# An antibody Fv against a ribosomal subunit interface protein

The binder covers a largely helical surface of the ribosomal subunit interface protein from a Patescibacteria bacterium, where aromatic side chains lie among arginines. All structures and binding effects described here are computed predictions, not measurements.

Target: MNIYFQTKSVEINQREKNFMAHRLYLFNTFFSWDTNAYIDIERTRPSHHGDDLYYVSIKIDDPQNQYFTEEYQENIRKAFDQAYRDMFRVVRSHRNKSRNLARRAGAKIKKLLKKRR

Starting design: VH: DVQLQESGPSLVKPSQTLSLTCSVTGDSITSGYWSWIRKFPGNRLEYMGYVNDFGDTVYNPSLKSRISITRDTSKNQYYLDLNSVTTEDTATYYCANEFFDYWGQGTLVTVSA VL: DIVLTQSPATLSVTPGNSVSLSCRASQSVLQFLHWYQQKSHESPRLLIKYADELESGIPSRFRGRGRGTRFRLSINSVETEDFGMYFCQQSLGPLSTFGGGTKLEIK

Numbering is sequential along each chain. Binder residues are marked heavy or light, and unmarked residues belong to the target. One helical stretch presents Arg15, Asn18, Phe19, Ala21, His22, Arg23, Tyr25 and Leu26, then runs into a loop bearing Asn28 and Thr29. The other presents Tyr84, Arg85, Phe88, Arg89 and Arg92. The light chain meets the first stretch, while the heavy chain spans both.

## Arg85, Tyr84 and the neighbouring loop

The first mutant changes heavy Asp53 to Glu and light Pro94 to Thr, a probable wash for binding. The longer acid keeps the salt bridge to Arg85 and also reaches Arg23, while threonine rests on Thr29 as proline does. The added bridge brings no evident benefit, and the starting design stays.

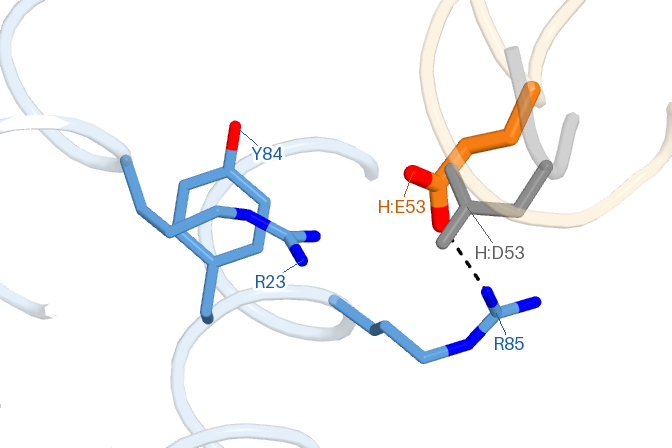
Heavy Asp53 to Glu beside Arg23, Tyr84 and Arg85, with the old side chain gray, the new one orange and target residues blue. Here and below, any dashes link polar atoms that lie close in one sampled model; a bond that most other predictions lack is treated as absent in the text.

The predicted effect of heavy Tyr33 to Phe with light Gln31 to Phe, Leu54 to Arg and Leu92 to Met is strongly negative. The mutant cannot be placed reliably on the target. Neither phenylalanine can supply the hydrogen bond it replaces, from heavy Tyr33 to Tyr84 or from light Gln31 to Asn18, which may explain the decline.

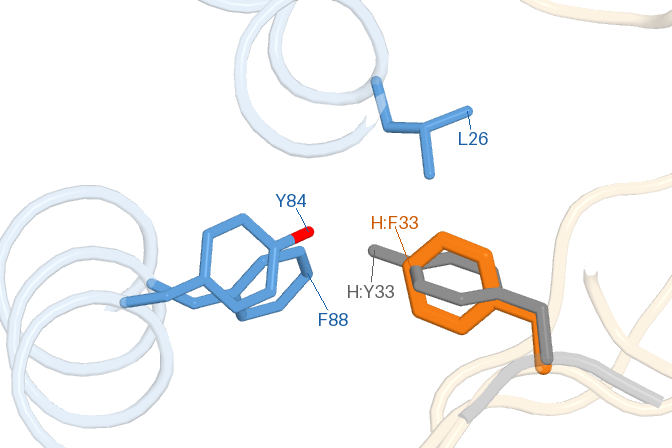
Heavy Tyr33 to Phe, laid onto the earlier pose, near Leu26, Tyr84 and Phe88.

With heavy Asn52 to Tyr and Val58 to Phe, plus light Leu92 to Val and Pro94 to Thr, the binder is predicted to hold the target more firmly. Heavy Tyr52 packs against Phe88, which asparagine only grazes, and heavy Phe58 reaches Thr29. Light Val92 stays on Tyr25 and adds a backbone hydrogen bond to Asn28, although light Thr94 only brushes the loop and light Leu30 leaves Tyr25. The larger rings plausibly cover more of the target, and this becomes the best design so far.

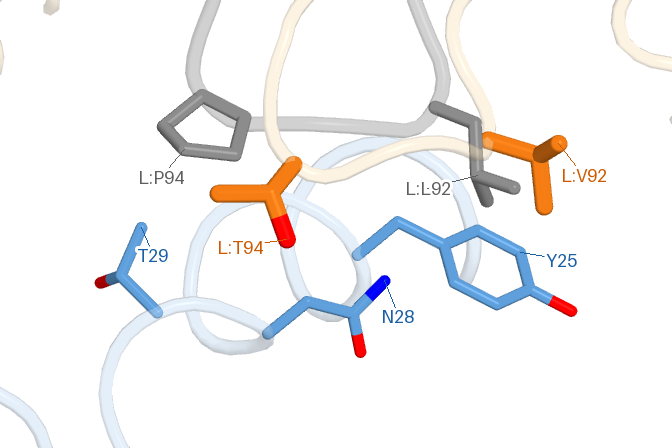
Light Leu92 to Val and Pro94 to Thr beside Tyr25, Asn28 and Thr29.

Heavy Tyr50 to Leu with heavy Tyr52 to Thr is a probable impairment. Heavy position 50 loses its faint contact with Leu26, while threonine still touches Phe88. Smaller side chains may fill this region less well, though the contacts alone say little. Both tyrosines stay.

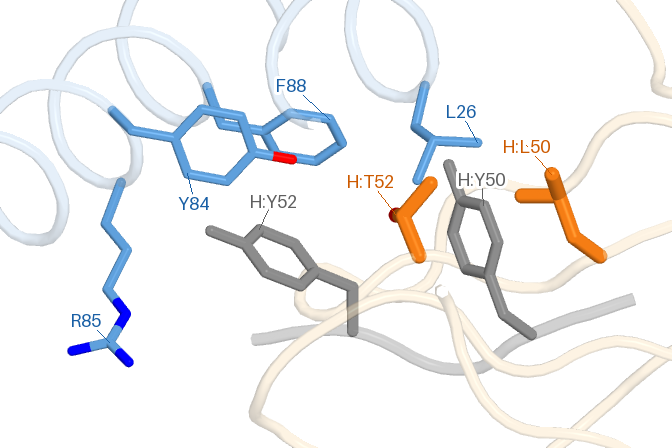
Heavy Tyr50 to Leu and Tyr52 to Thr near Leu26, Tyr84, Arg85 and Phe88.

## Around His22 and Arg23

The computed effect of heavy Glu98 to Gln with light Tyr50 to Asn, Glu53 to Trp and Val92 to Trp is sharply negative. No dependable bound structure emerges. The edits remove the charges that pair heavy Glu98 with Arg23 and light Glu53 with Arg15, along with the ring lying against Asn18 and His22. Any of these losses could matter, as could the added bulk.

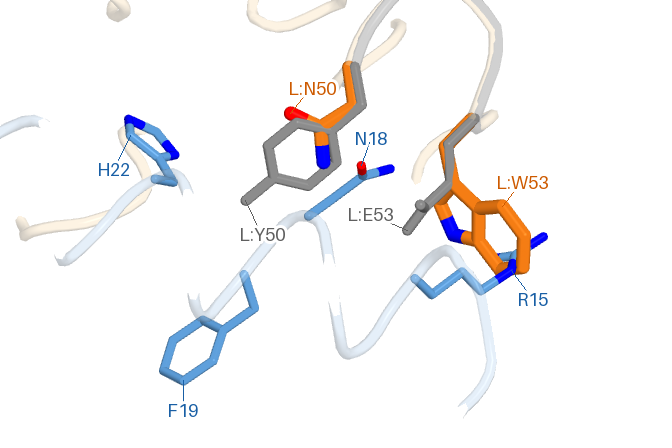
Light Tyr50 to Asn and Glu53 to Trp, laid onto the earlier pose, near Arg15, Asn18, Phe19 and His22.

With heavy Asp53 to Leu and light Tyr50 to Leu, the binder is expected to hold the target far less firmly. Its placement is uncertain. Leucine can neither pair with Arg85, as the aspartate does, nor hydrogen-bond to His22, as the tyrosine does, so the cost may lie in lost polar pairing.

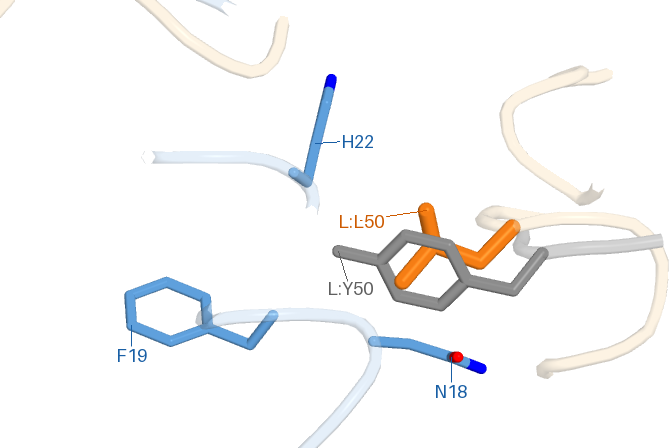
Light Tyr50 to Leu beside Asn18, Phe19 and His22.

Heavy Glu98 to Ala with heavy Phe99 to Ile probably impairs binding. Alanine gives up the salt bridge and packing with Arg23. Isoleucine keeps Phe19 but misses His22 and Arg23, which the phenylalanine also covers. Both edits thus retreat from Arg23, a likely source of the decline, and neither is kept.

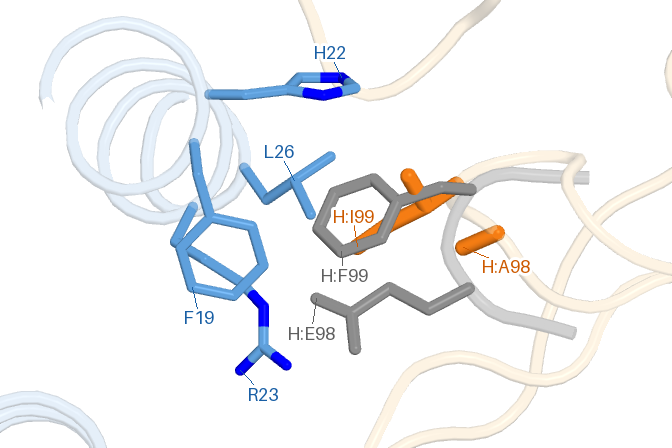
Heavy Glu98 to Ala and Phe99 to Ile near Phe19, His22, Arg23 and Leu26.

The modelled effect of heavy Tyr33 to Phe, Tyr52 to Asp and Glu98 to Leu, with light Val92 to Ala, is strongly negative. The complex has no trustworthy arrangement. The hydroxyl that bonds to Tyr84 and the acid that pairs with Arg23 are again missing, and a small charged group replaces the ring against Phe88. Their shares cannot be separated.

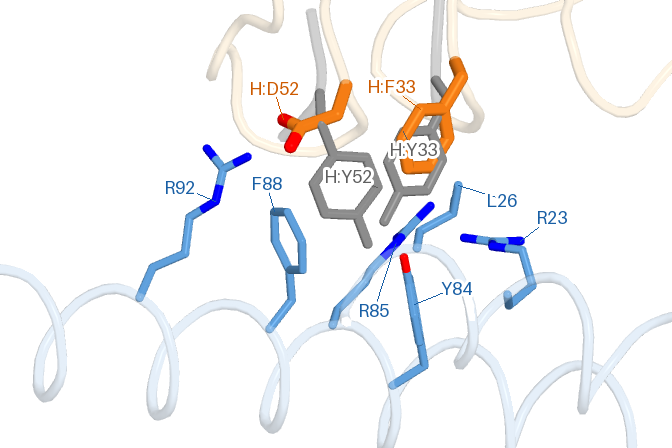
Heavy Tyr33 to Phe and Tyr52 to Asp among Arg23, Leu26, Tyr84, Arg85, Phe88 and Arg92.

## Across both helical stretches

With heavy Asp53 to Glu, Asp56 to Ile and Glu98 to Asp, plus light Phe32 to Ile, the predicted hold on the target is much weaker. The model cannot settle on a bound position. Heavy Ile56 cannot form a salt bridge to Arg92, and the shorter heavy Asp98 may fall short of Arg23. Isoleucine also lacks the flat face that light Phe32 spreads over Asn18, Ala21, His22 and Tyr25.

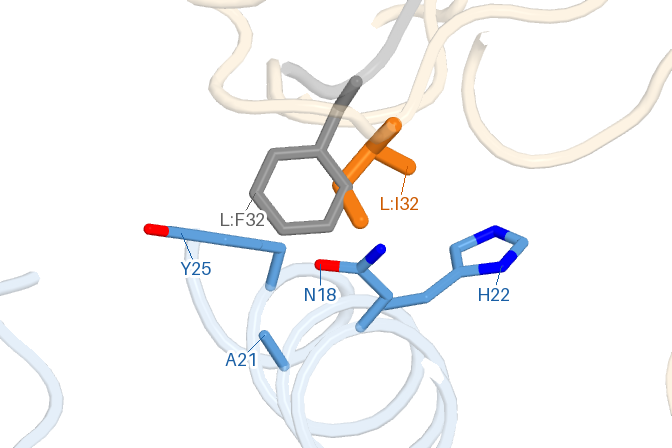
Light Phe32 to Ile beside Asn18, Ala21, His22 and Tyr25.

Heavy Phe54 to Ser and Phe99 to Asn, with light Tyr50 to Asp and Gly93 to Arg, probably cause a large impairment. No credible binding geometry results. Small polar groups replace rings on both stretches, including heavy Phe54, which lies along Arg85 and Arg89. Arginine offers a flat end and a hydrocarbon stem to pack against, and serine is presumably too small to use either.

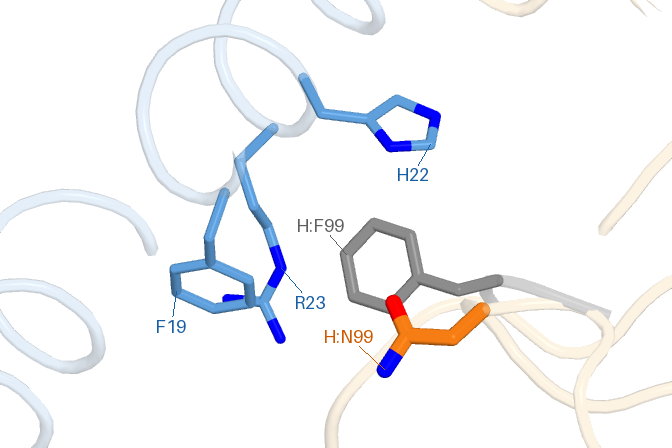
Heavy Phe99 to Asn, laid onto the earlier pose, near Phe19, His22 and Arg23.

The expected effect of heavy Phe54 to Leu with light Phe32 to Asn is severely negative. Placement is again unreliable. With no charge altered, the result suggests that the packing of one or both rings, against Arg85 and Arg89 or around His22, is important in itself.

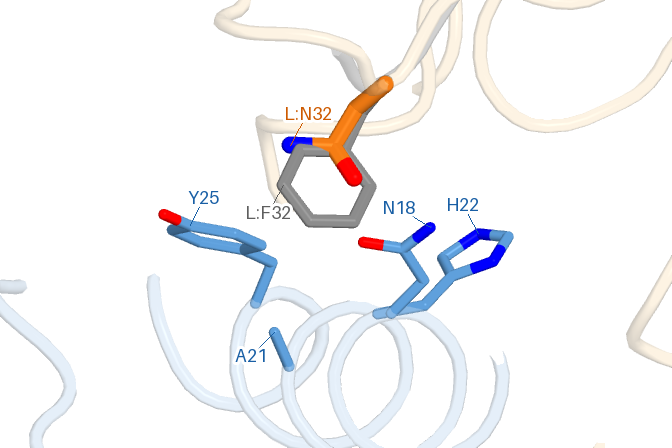
Light Phe32 to Asn, laid onto the earlier pose, near Asn18, Ala21, His22 and Tyr25.

## Tyr25, Leu26 and Phe88

With light Val92 to Leu and Thr94 to Pro, the binder is predicted to grip the target more firmly. The backbone bond to Asn28 disappears, but proline packs on Leu26 and Thr29, and light Leu30 returns to Tyr25. This new best design so far has the original light chain, so its advantage over the start belongs to heavy Tyr52 and Phe58 as a pair.

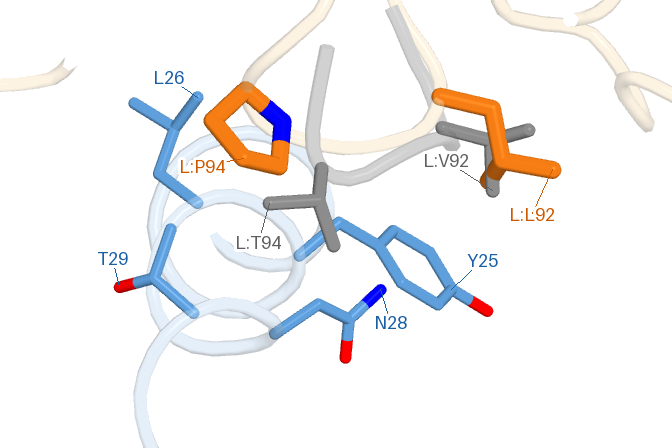
Light Val92 to Leu and Thr94 to Pro near Tyr25, Leu26, Asn28 and Thr29.

Heavy Gly32 to Arg with light Leu92 to Val is a probable improvement. The arginine makes no lasting target contact, and valine packs on Tyr25 as leucine does, so the edited sites do not explain the gain. Elsewhere, heavy Tyr50 hydrogen-bonds to the Leu26 backbone, heavy Asp53 meets Phe88 and heavy Phe54 meets Arg92, suggesting a small change in seating. Both edits are carried forward.

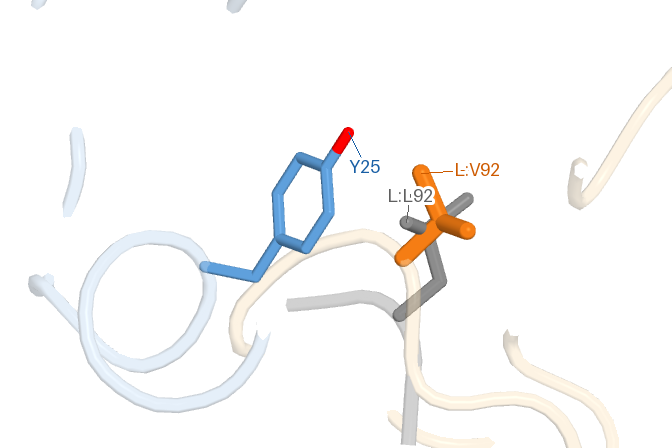
Light Leu92 to Val against Tyr25.

The computed effect of heavy Tyr52 to Asn with heavy Asp53 to Glu is negative. Glutamate bridges Arg23 and Arg85, but asparagine scarcely reaches Phe88. Since the same glutamate appears in the neutral first mutant, the lost ring is the likelier cause, and the extra salt bridges apparently do not compensate.

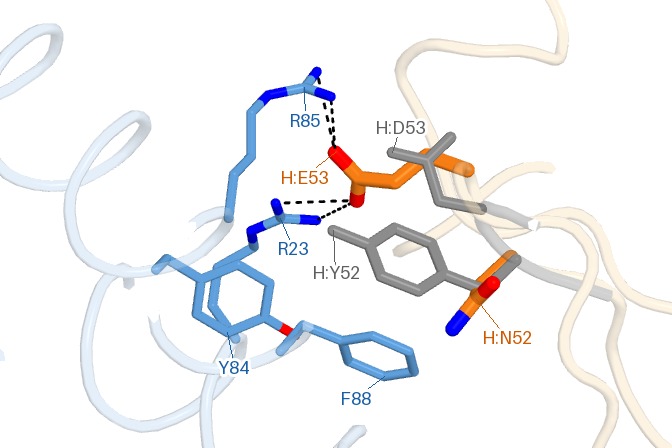
Heavy Tyr52 to Asn and Asp53 to Glu near Arg23, Tyr84, Arg85 and Phe88.

With heavy Phe54 to Leu and Phe58 to Trp, plus light Phe32 to Val and Gly93 to Trp, the modelled binder holds the target far less firmly. Heavy Leu54 retains Phe88, Arg89 and Arg92, and the tryptophans reach Asn28 and Thr29. However, light Val32 loses Asn18 and Ala21, and heavy Phe99 slips off His22. New contacts at the loop seem a poor exchange for packing on the helix.

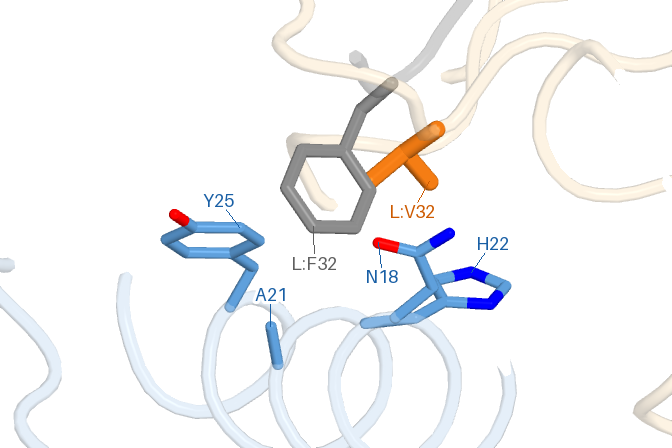
Light Phe32 to Val beside Asn18, Ala21, His22 and Tyr25.

Light Phe32 to Tyr with light Ser91 to Pro probably impairs binding. Tyrosine keeps Ala21 and Tyr25 but leaves Asn18 and His22, while proline touches His22 without serine's hydrogen bond. Heavy Arg32 also comes close to the like-charged Arg77. Weaker engagement of His22 may be responsible, and neither edit is kept.

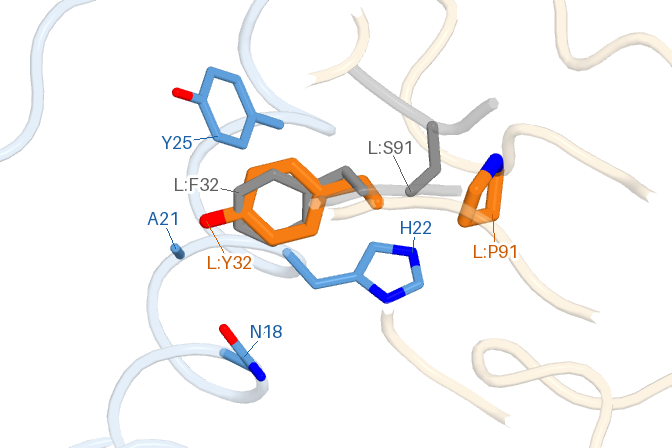
Light Phe32 to Tyr and Ser91 to Pro near Asn18, Ala21, His22 and Tyr25.

## The interface as a whole

The best design overall carries heavy Gly32 to Arg, Asn52 to Tyr and Val58 to Phe, with light Leu92 to Val. It is predicted to bind far better than the start, with moderate confidence in the modelled interface.

Final design: VH: DVQLQESGPSLVKPSQTLSLTCSVTGDSITSRYWSWIRKFPGNRLEYMGYVYDFGDTFYNPSLKSRISITRDTSKNQYYLDLNSVTTEDTATYYCANEFFDYWGQGTLVTVSA VL: DIVLTQSPATLSVTPGNSVSLSCRASQSVLQFLHWYQQKSHESPRLLIKYADELESGIPSRFRGRGRGTRFRLSINSVETEDFGMYFCQQSVGPLSTFGGGTKLEIK

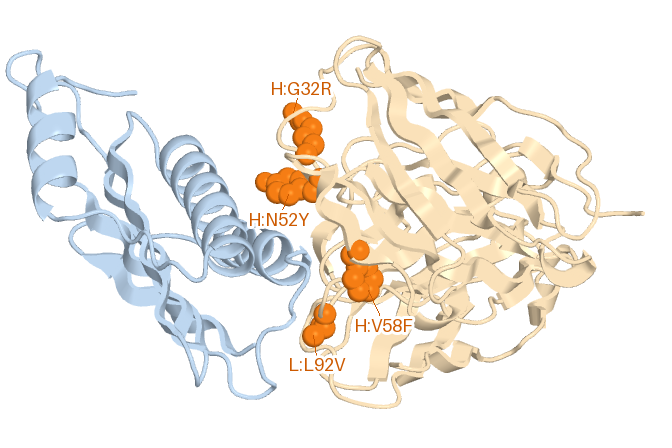
The final complex, with the target pale blue, the binder pale orange and side chains that differ from the start as orange spheres.

The predictions favor aromatic packing supported by well-placed polar groups, although every mutant combines edits and single positions are judged by inference. Around His22, they favor phenylalanine at light 32 and heavy 99, with hydrogen bonds from light Tyr50 and Ser91. Around Leu26, Tyr84 and Phe88, they favor tyrosine at heavy 33, 50 and 52, and phenylalanine at heavy 54, with heavy Phe58 retained alongside. Heavy Glu98 and Asp56 supply acids for Arg23 and Arg92. Tyr25 accepts valine or leucine at light 92, and proline at light 94 appears to suit the adjoining loop. The changes to avoid are shrinking the central rings, removing these acids or hydroxyls, and trading helix packing for extra salt bridges or bulk at the edge.